# Tuning a minibinder against a DUF3303 domain-containing protein

The target is a DUF3303 domain-containing protein from Syntrophoarchaeum.

Target sequence: MRRSETLINYINGGAVKYISRRDEMLFVIEISVAPERRDEIFERVKRWEFPEEVRTLAKVVKIGENAMILIVDVPDVSTLTKLTAPFSDIATFRISPALRWEDIKALMSGYNNPKTS

Starting binder sequence: DDALKVAFKLIKKMRRQAVALLKAEAQQYNKKDKKAFEKEAKKIFSDQIKALAKYTKSKKIGKEFRKEAKKALDEAIEQFEKDQEKEEEKQ

Every structure and binding outcome here is a prediction, with no experimental measurement behind it.

## 1. Leu10 to Arg and Gln48 to Met

Leu10, on the binder's first helix, rests against the target's Leu99, Asp103 and Leu107. Gln48, on its second helix, only grazes target Pro97 and Leu99.

With both swaps, the design is predicted to bind far worse, so the starting binder remains the parent sequence, on which further swaps are made. No reliable bound arrangement emerges. Burying arginine's charge between two leucines is probably costly, although the methionine may share the blame.

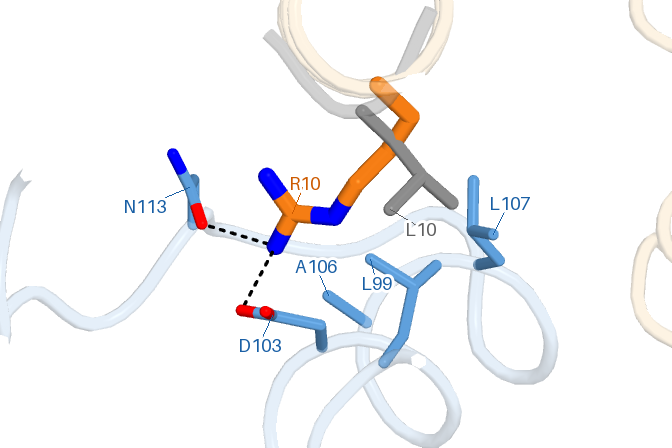
Leu10 to Arg near target Leu99, Asp103 and Leu107, with the old side chain gray, the new one orange and target residues blue. The close-ups each come from a single predicted structure, whose polar contacts are dashed; the discussion ignores those that don't recur across predictions.

## 2. Gln17 to Phe and Ala24 to Tyr

On helix 1, Gln17 hydrogen-bonds to the target backbone at Leu26 and Ala98 and lies against target Phe27 and Pro97. Ala24 meets target Leu80.

The variant ranks far lower. Phe17 keeps only Pro97, while Tyr24 reaches target Thr84 and Ile95 instead of Leu80. A phenyl ring cannot replace an amide's hydrogen bonds, and tyrosine may be too large for the alanine's place; either could explain the drop.

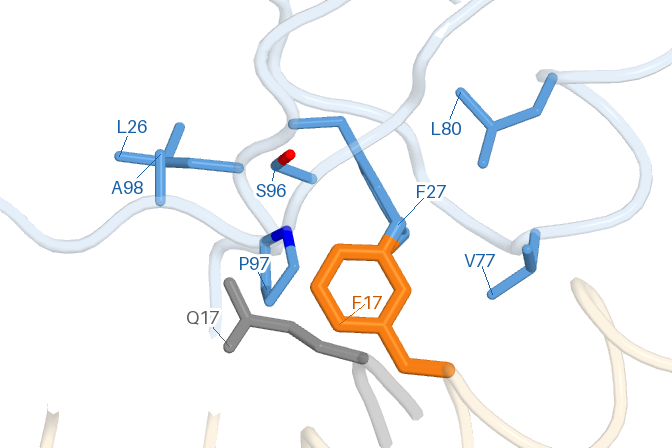
Gln17 to Phe beside target Leu26, Phe27, Pro97 and Ala98.

## 3. Val6 to Leu and Lys57 to Pro

Val6, early in helix 1, touches target Ala106, Gly110 and Tyr111. Lys57, in the loop after helix 2, skims the target from Leu107 to Gly110.

This pair underperforms badly in silico, and the binder cannot be placed with confidence. Leucine might crowd its site, or proline, which is rigid and lacks a backbone NH, might distort the loop.

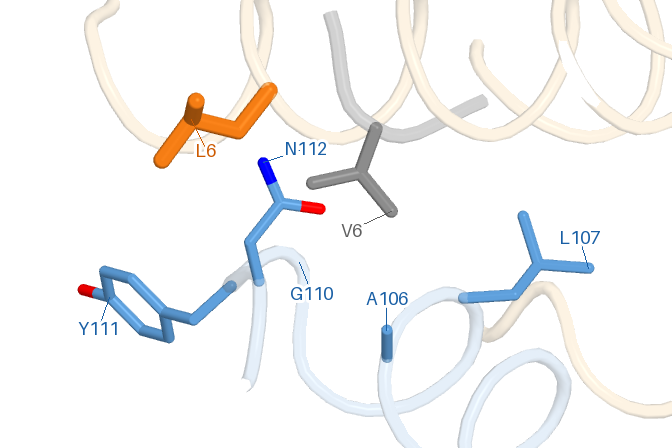
Val6 to Leu, overlaid on the parent's pose, near target Ala106, Gly110 and Tyr111.

## 4. Gln17 to Trp and Leu52 to Arg

This step replaces Gln17, with its bonds to the target backbone, and helix 2's Leu52, which contacts target Leu99 and Leu107.

The result is a far poorer predicted binder with no dependable docked structure. Both swaps are plausible causes: tryptophan puts a bulky ring where an amide fitted, and arginine brings charge to a nonpolar patch.

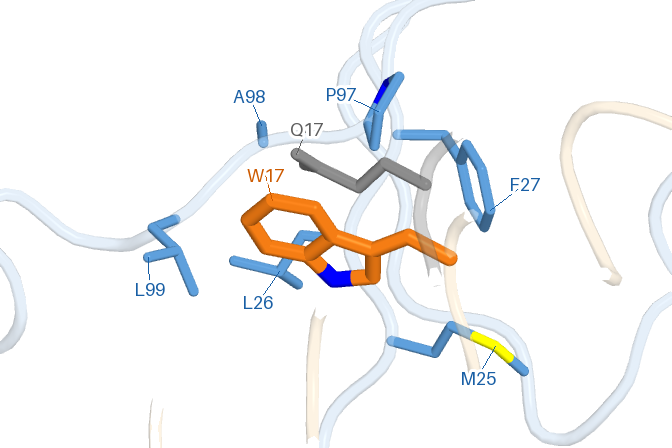
Gln17 to Trp among target Leu26, Phe27, Pro97 and Ala98.

## 5. Glu38 to Ile

Glu38 lies on helix 2 and makes no lasting contact with the target.

The swap ranks higher and becomes part of the parent sequence. Ile38 also stays off the interface. Elsewhere, binder Val19 gains contact with target Val77 and binder Tyr55 with target Leu107, while binder Gln27 loses a hydrogen bond to target Thr81. The isoleucine may alter how the binder's helices settle, but the contacts offer no direct explanation.

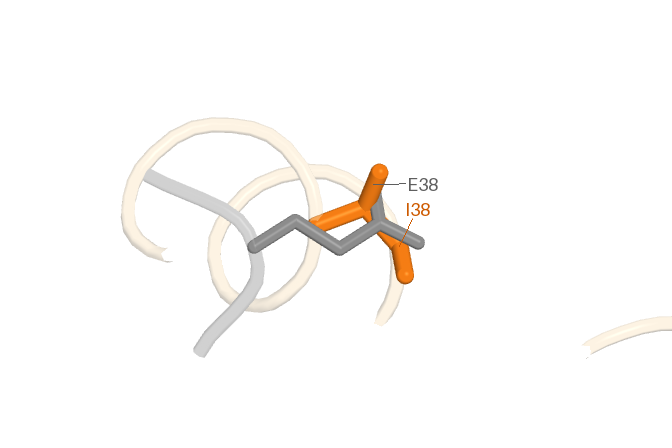
Glu38 to Ile, with no target residue near enough to draw.

## 6. Gln27 to Asn

In the new parent sequence, Gln27 of helix 1 still leans on target Thr81.

Shortening it by one methylene gives a design predicted to bind worse. Asn27 hardly reaches Thr81, and binder Val19 lets go of target Val77. The amide is preserved, so lost reach is the likely problem with this swap.

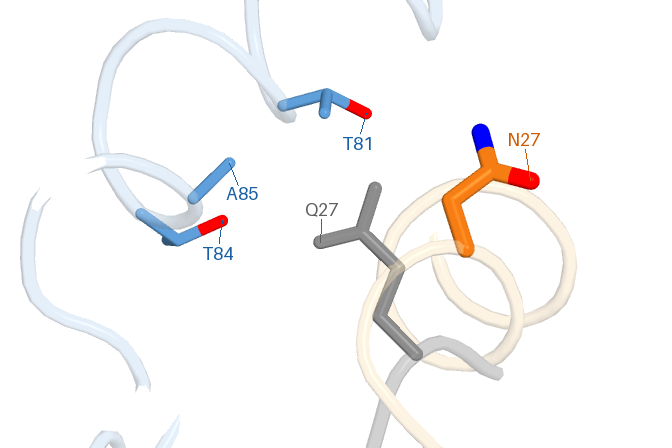
Gln27 to Asn opposite target Thr81, Thr84 and Ala85.

## 7. Leu21 to Ile and Leu52 to Phe

Leu21 on helix 1 sits against target Ile95, and Leu52 against target Leu99.

Together the swaps underperform in silico. Yet Ile21 adds target Phe27, Ser96 and Pro97 to its neighbors, and Phe52 adds target Ile104. Touching more residues need not mean fitting better: binder Val6 loses target Tyr111, suggesting that the new shapes shift the binder.

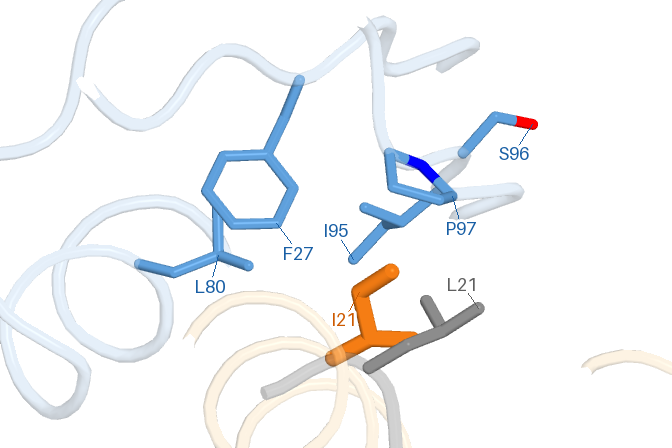
Leu21 to Ile near target Phe27, Ile95 and Pro97.

## 8. Leu21 to Phe and Lys57 to Glu

Leu21 contacts target Ile95, and in this parent Lys57 forms a backbone-to-backbone hydrogen bond with target Leu107.

The design ranks far lower. Phe21 touches target Ile95 and Pro97, but Glu57 loses the backbone bond, and the neighboring one between binder Tyr55 and target Met108 also goes. The ring could displace the binder, or the charge reversal could unsettle the loop; this step cannot separate them.

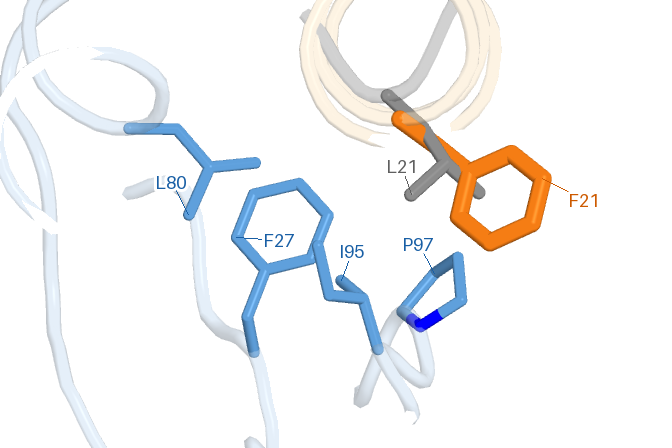
Leu21 to Phe beside target Phe27, Leu80, Ile95 and Pro97.

## 9. Asp2 to Ser and Leu52 to Tyr

Asp2, at the start of helix 1, only brushes target Gly110, while Leu52 rests on target Leu99.

The variant is a poorer predicted binder. Ser2 remains peripheral, Tyr52 adds target Ile104, and binder Tyr55 loses its packing against target Leu107. Both aromatic replacements at position 52 accompany a decline, hinting at crowding, though each comes with a second swap.

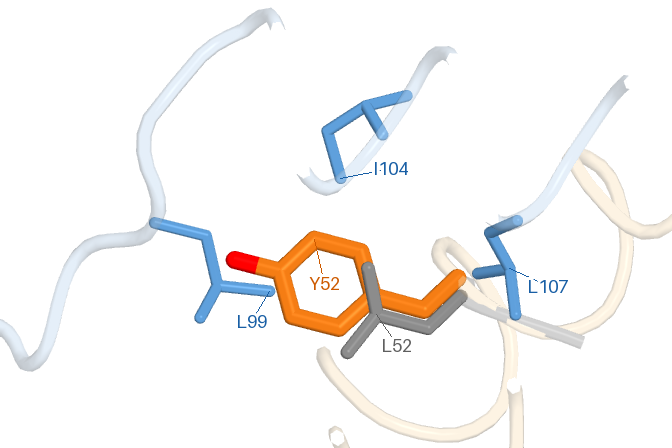
Leu52 to Tyr facing target Leu99, Ile104 and Leu107.

## 10. Asp2 to Pro and Leu10 to Ile

Asp2 has just its glancing contact with target Gly110, whereas Leu10 nestles among target Leu99, Asp103 and Leu107.

This combination outperforms the parent sequence in silico, and both swaps are carried forward alongside Ile38. Pro2 stays at the margin, and Ile10 keeps Asp103 and Leu107 but gives up Leu99, so these contacts do not explain the gain. Proline often suits a helix's first turn, and isoleucine keeps position 10 nonpolar, but neither can be credited alone.

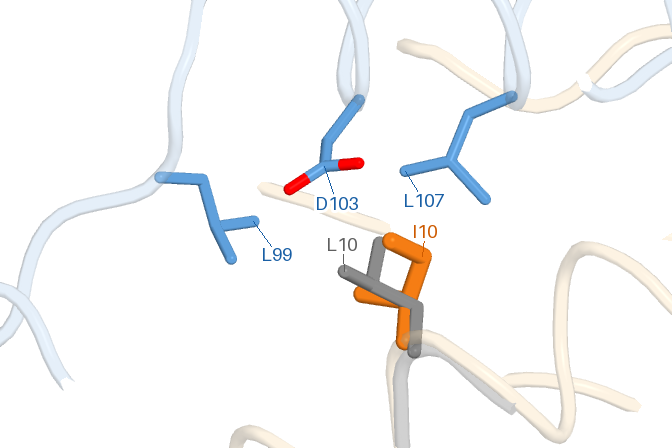
Leu10 to Ile near target Leu99, Asp103 and Leu107.

## 11. Val6 to Gly and Gln27 to Met

Val6 now contacts target Ala106, Leu107, Tyr111 and Asn112, and Gln27 contacts target Thr81.

Predicted binding is worse. Met27 holds on to Thr81, but Gly6 makes only faint contact, and binder Tyr55 and Lys57 lose their backbone bonds to the target. Glycine removes a side chain and tends to loosen helices, making it the likelier, though unproven, cause.

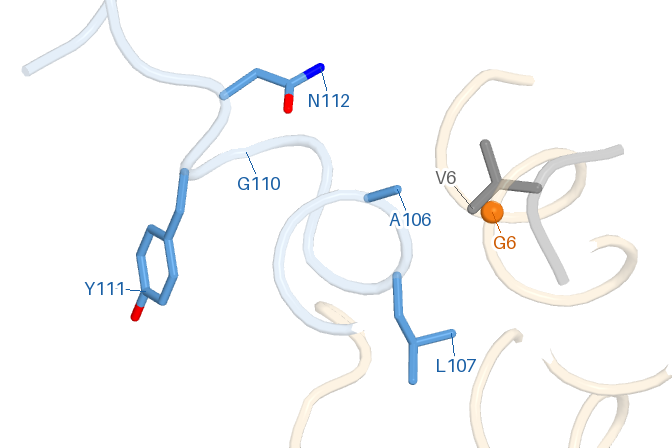
Val6 to Gly beside target Ala106, Leu107, Tyr111 and Asn112.

## 12. Val6 to Leu

Here Val6 alone changes, in its site among target Ala106, Leu107, Tyr111 and Asn112.

The leucine variant ranks lower. Leu6 retains most of those partners but trades target Leu107 for Gly110. Since both side chains are hydrophobic, the preference probably reflects shape, with compact valine fitting more closely.

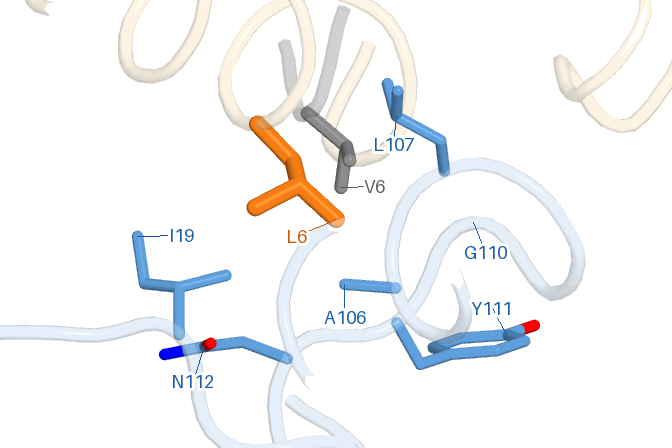
Val6 to Leu among target Ala106, Leu107, Gly110 and Tyr111.

## 13. Val6 to Leu and Lys13 to Ile

The same swap at Val6 is paired with one at helix 1's Lys13, which forms a salt bridge with target Asp103.

The double variant is predicted to bind far worse than the parent sequence. Leu6 keeps only target Ala106 and Leu107, and Ile13 merely skirts target Arg22, Glu24 and Leu99. The drop exceeds that for Leu6 alone, suggesting an added cost from losing the charge pair.

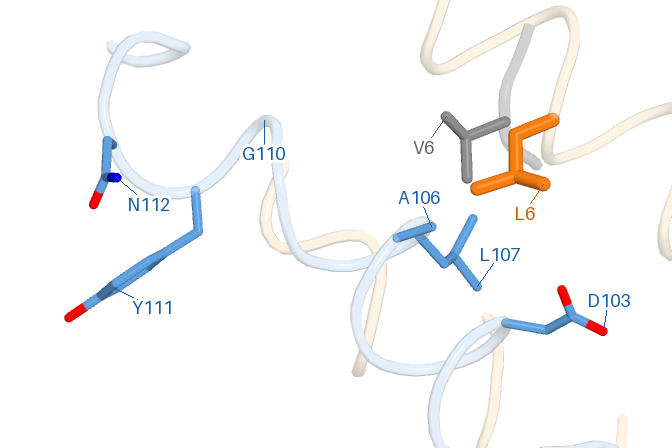
Val6 to Leu near target Asp103, Ala106, Leu107 and Tyr111.

## 14. Lys13 to Ile

This step keeps Val6 and replaces only Lys13, the partner of target Asp103.

It underperforms in silico. Ile13 lies against target Asp23, and binder Ile44 and Phe45 pick up target Pro97, but such packing apparently cannot repay the lost salt bridge. Each swap from step 13 is thus unfavorable alone, and the pair more so.

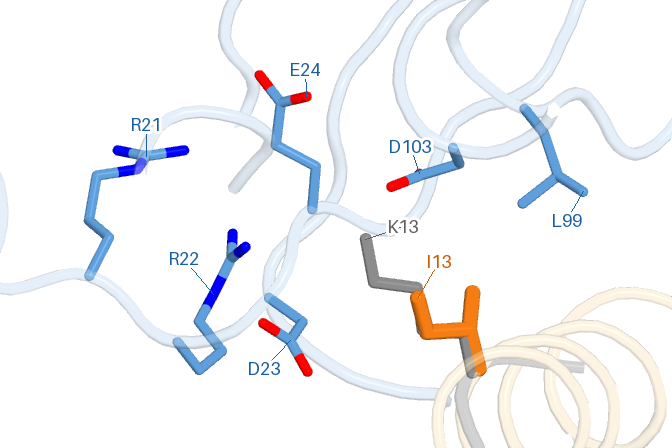
Lys13 to Ile near target Asp23, Leu99 and Asp103.

## 15. Ala3 to Leu and Ala7 to Met

Both alanines lie early in helix 1, with Ala3 against target Gly110 and Ala7 just within reach of target Leu107.

Enlarging them yields a far poorer predicted binder. Leu3 still meets Gly110, while Met7 finds no consistent partner. Binder Val6 loses target Tyr111, and binder Tyr55 and Lys57 lose their hold on target Leu107. The added bulk may pry this end of the interface apart.

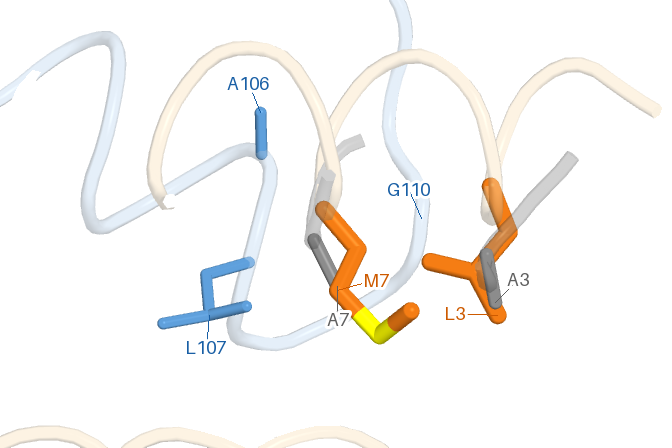
Ala3 to Leu and Ala7 to Met beside target Ala106, Leu107 and Gly110.

## 16. Tyr55 to Arg

Tyr55, at the end of helix 2, covers target Ile104, Leu107 and Met108, and its backbone hydrogen-bonds to that of Met108.

The arginine version ranks lower. Arg55 preserves the backbone bond but none of the packing. A flexible, charged side chain is presumably a poor substitute for a broad ring on this hydrophobic surface.

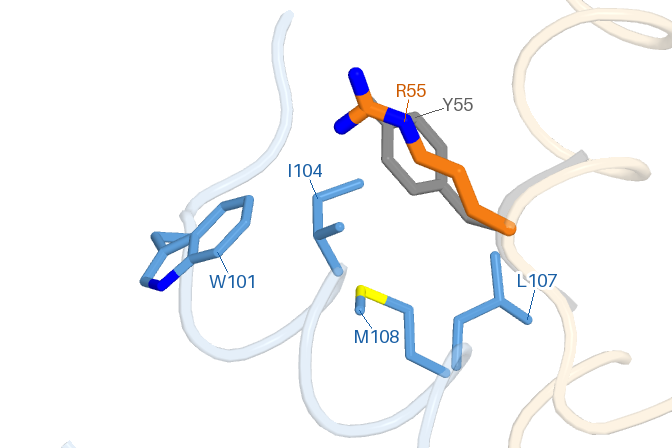
Tyr55 to Arg opposite target Ile104, Leu107 and Met108.

## 17. Val6 to Leu and Ala24 to Gln

Val6 occupies its site around target Leu107 and Tyr111, and Ala24, farther along helix 1, abuts target Leu80.

The design underperforms by a wide margin in silico. Gln24 keeps Leu80 and hydrogen-bonds to target Thr81 and Thr84, but Leu6 retains only target Ala106, and binder Val19, Gln27 and Leu52 all lose contacts. Leu6 alone costs less, so glutamine probably adds harm, perhaps by displacing the helix despite its new bonds.

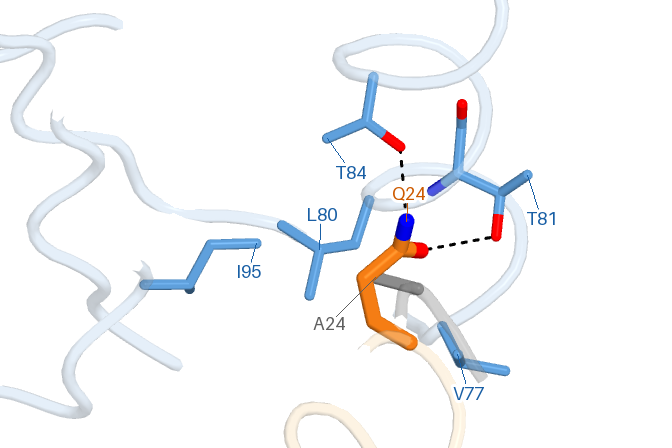
Ala24 to Gln near target Leu80, Thr81 and Thr84.

## 18. Ala3 to Arg and Thr56 to Trp

Ala3 touches target Gly110, and Thr56, in the binder's loop, lightly brushes target Leu107 and Met108.

Predicted binding is far worse. Arg3 stays on Gly110 and Trp56 settles against Leu107, but binder Tyr55 and Lys57 both lose their backbone bonds to the target. Either large side chain might push the loop out of register.

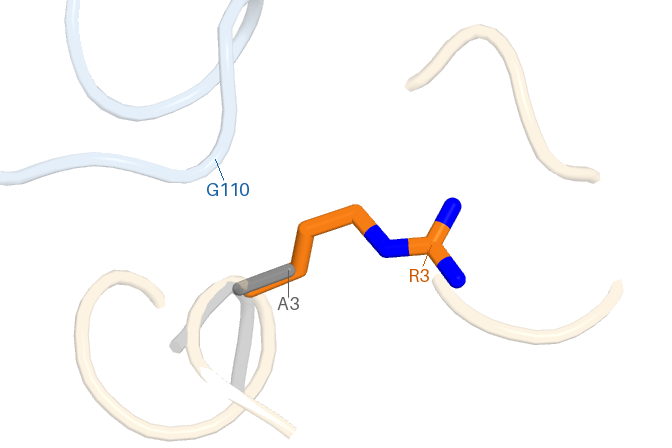
Ala3 to Arg beside target Gly110.

## 19. Ile61 to Lys

Ile61 belongs to helix 3 and has no persistent contact with the target.

The swap ranks far lower. Lys61 likewise stays off the target, yet binder Val6, Val19 and Ala20 lose target Tyr111, Val77 and Phe27, respectively. The effect appears indirect: isoleucine may support the binder's own hydrophobic core, where a charge would be disruptive.

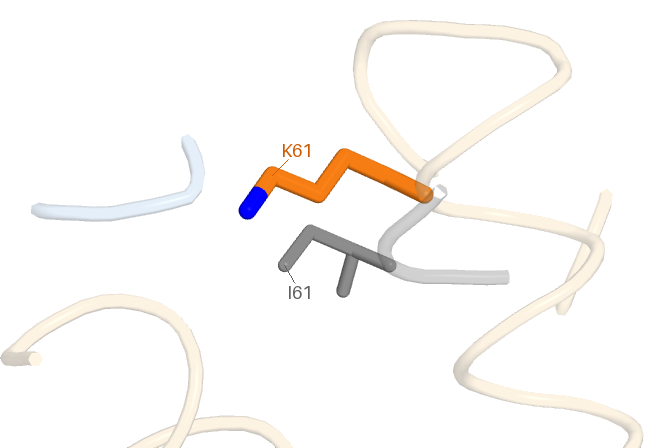
Ile61 to Lys, with no target residue close enough to show.

## What the target wants from a binder

The best design combines Glu38 to Ile, Asp2 to Pro and Leu10 to Ile. It is predicted to bind far better than the starting binder, and its interface is modelled with confidence.

Final binder sequence: DPALKVAFKIIKKMRRQAVALLKAEAQQYNKKDKKAFIKEAKKIFSDQIKALAKYTKSKKIGKEFRKEAKKALDEAIEQFEKDQEKEEEKQ

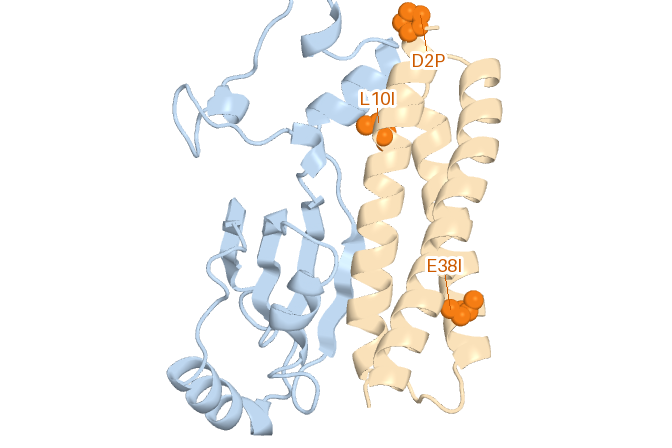
The whole final complex, with the target pale blue, the binder pale orange and side chains that differ from the start as orange spheres.

The predictions favor a first helix with closely fitted nonpolar side chains: Val6 against target Ala106, Leu107 and Tyr111, Ile10 against target Leu107, and Leu21 against target Ile95. Binder Val19 and Ala20 meet target Val77. Alanine appears preferable at binder positions 3 and 24, though that evidence comes from paired swaps.

The favored polar residues have specific partners. Binder Lys13 supplies a positive charge for target Asp103, and binder Gln27 has the length to reach target Thr81. Binder Gln17 and Arg16 hydrogen-bond to the target backbone, although the former is changed only in pairs and the latter is untested.

On helix 2 and the following loop, the models favor Leu52 against target Leu99, an aromatic Tyr55 across target Ile104, Leu107 and Met108, and intact backbone bonds from binder positions 55 and 57. Away from the interface, they prefer isoleucine to the charged alternatives at binder positions 38 and 61.

The predictions argue against putting charge on hydrophobic patches, removing the salt bridge or backbone bonds, and enlarging small residues that already fit, even when the larger side chain makes new contacts.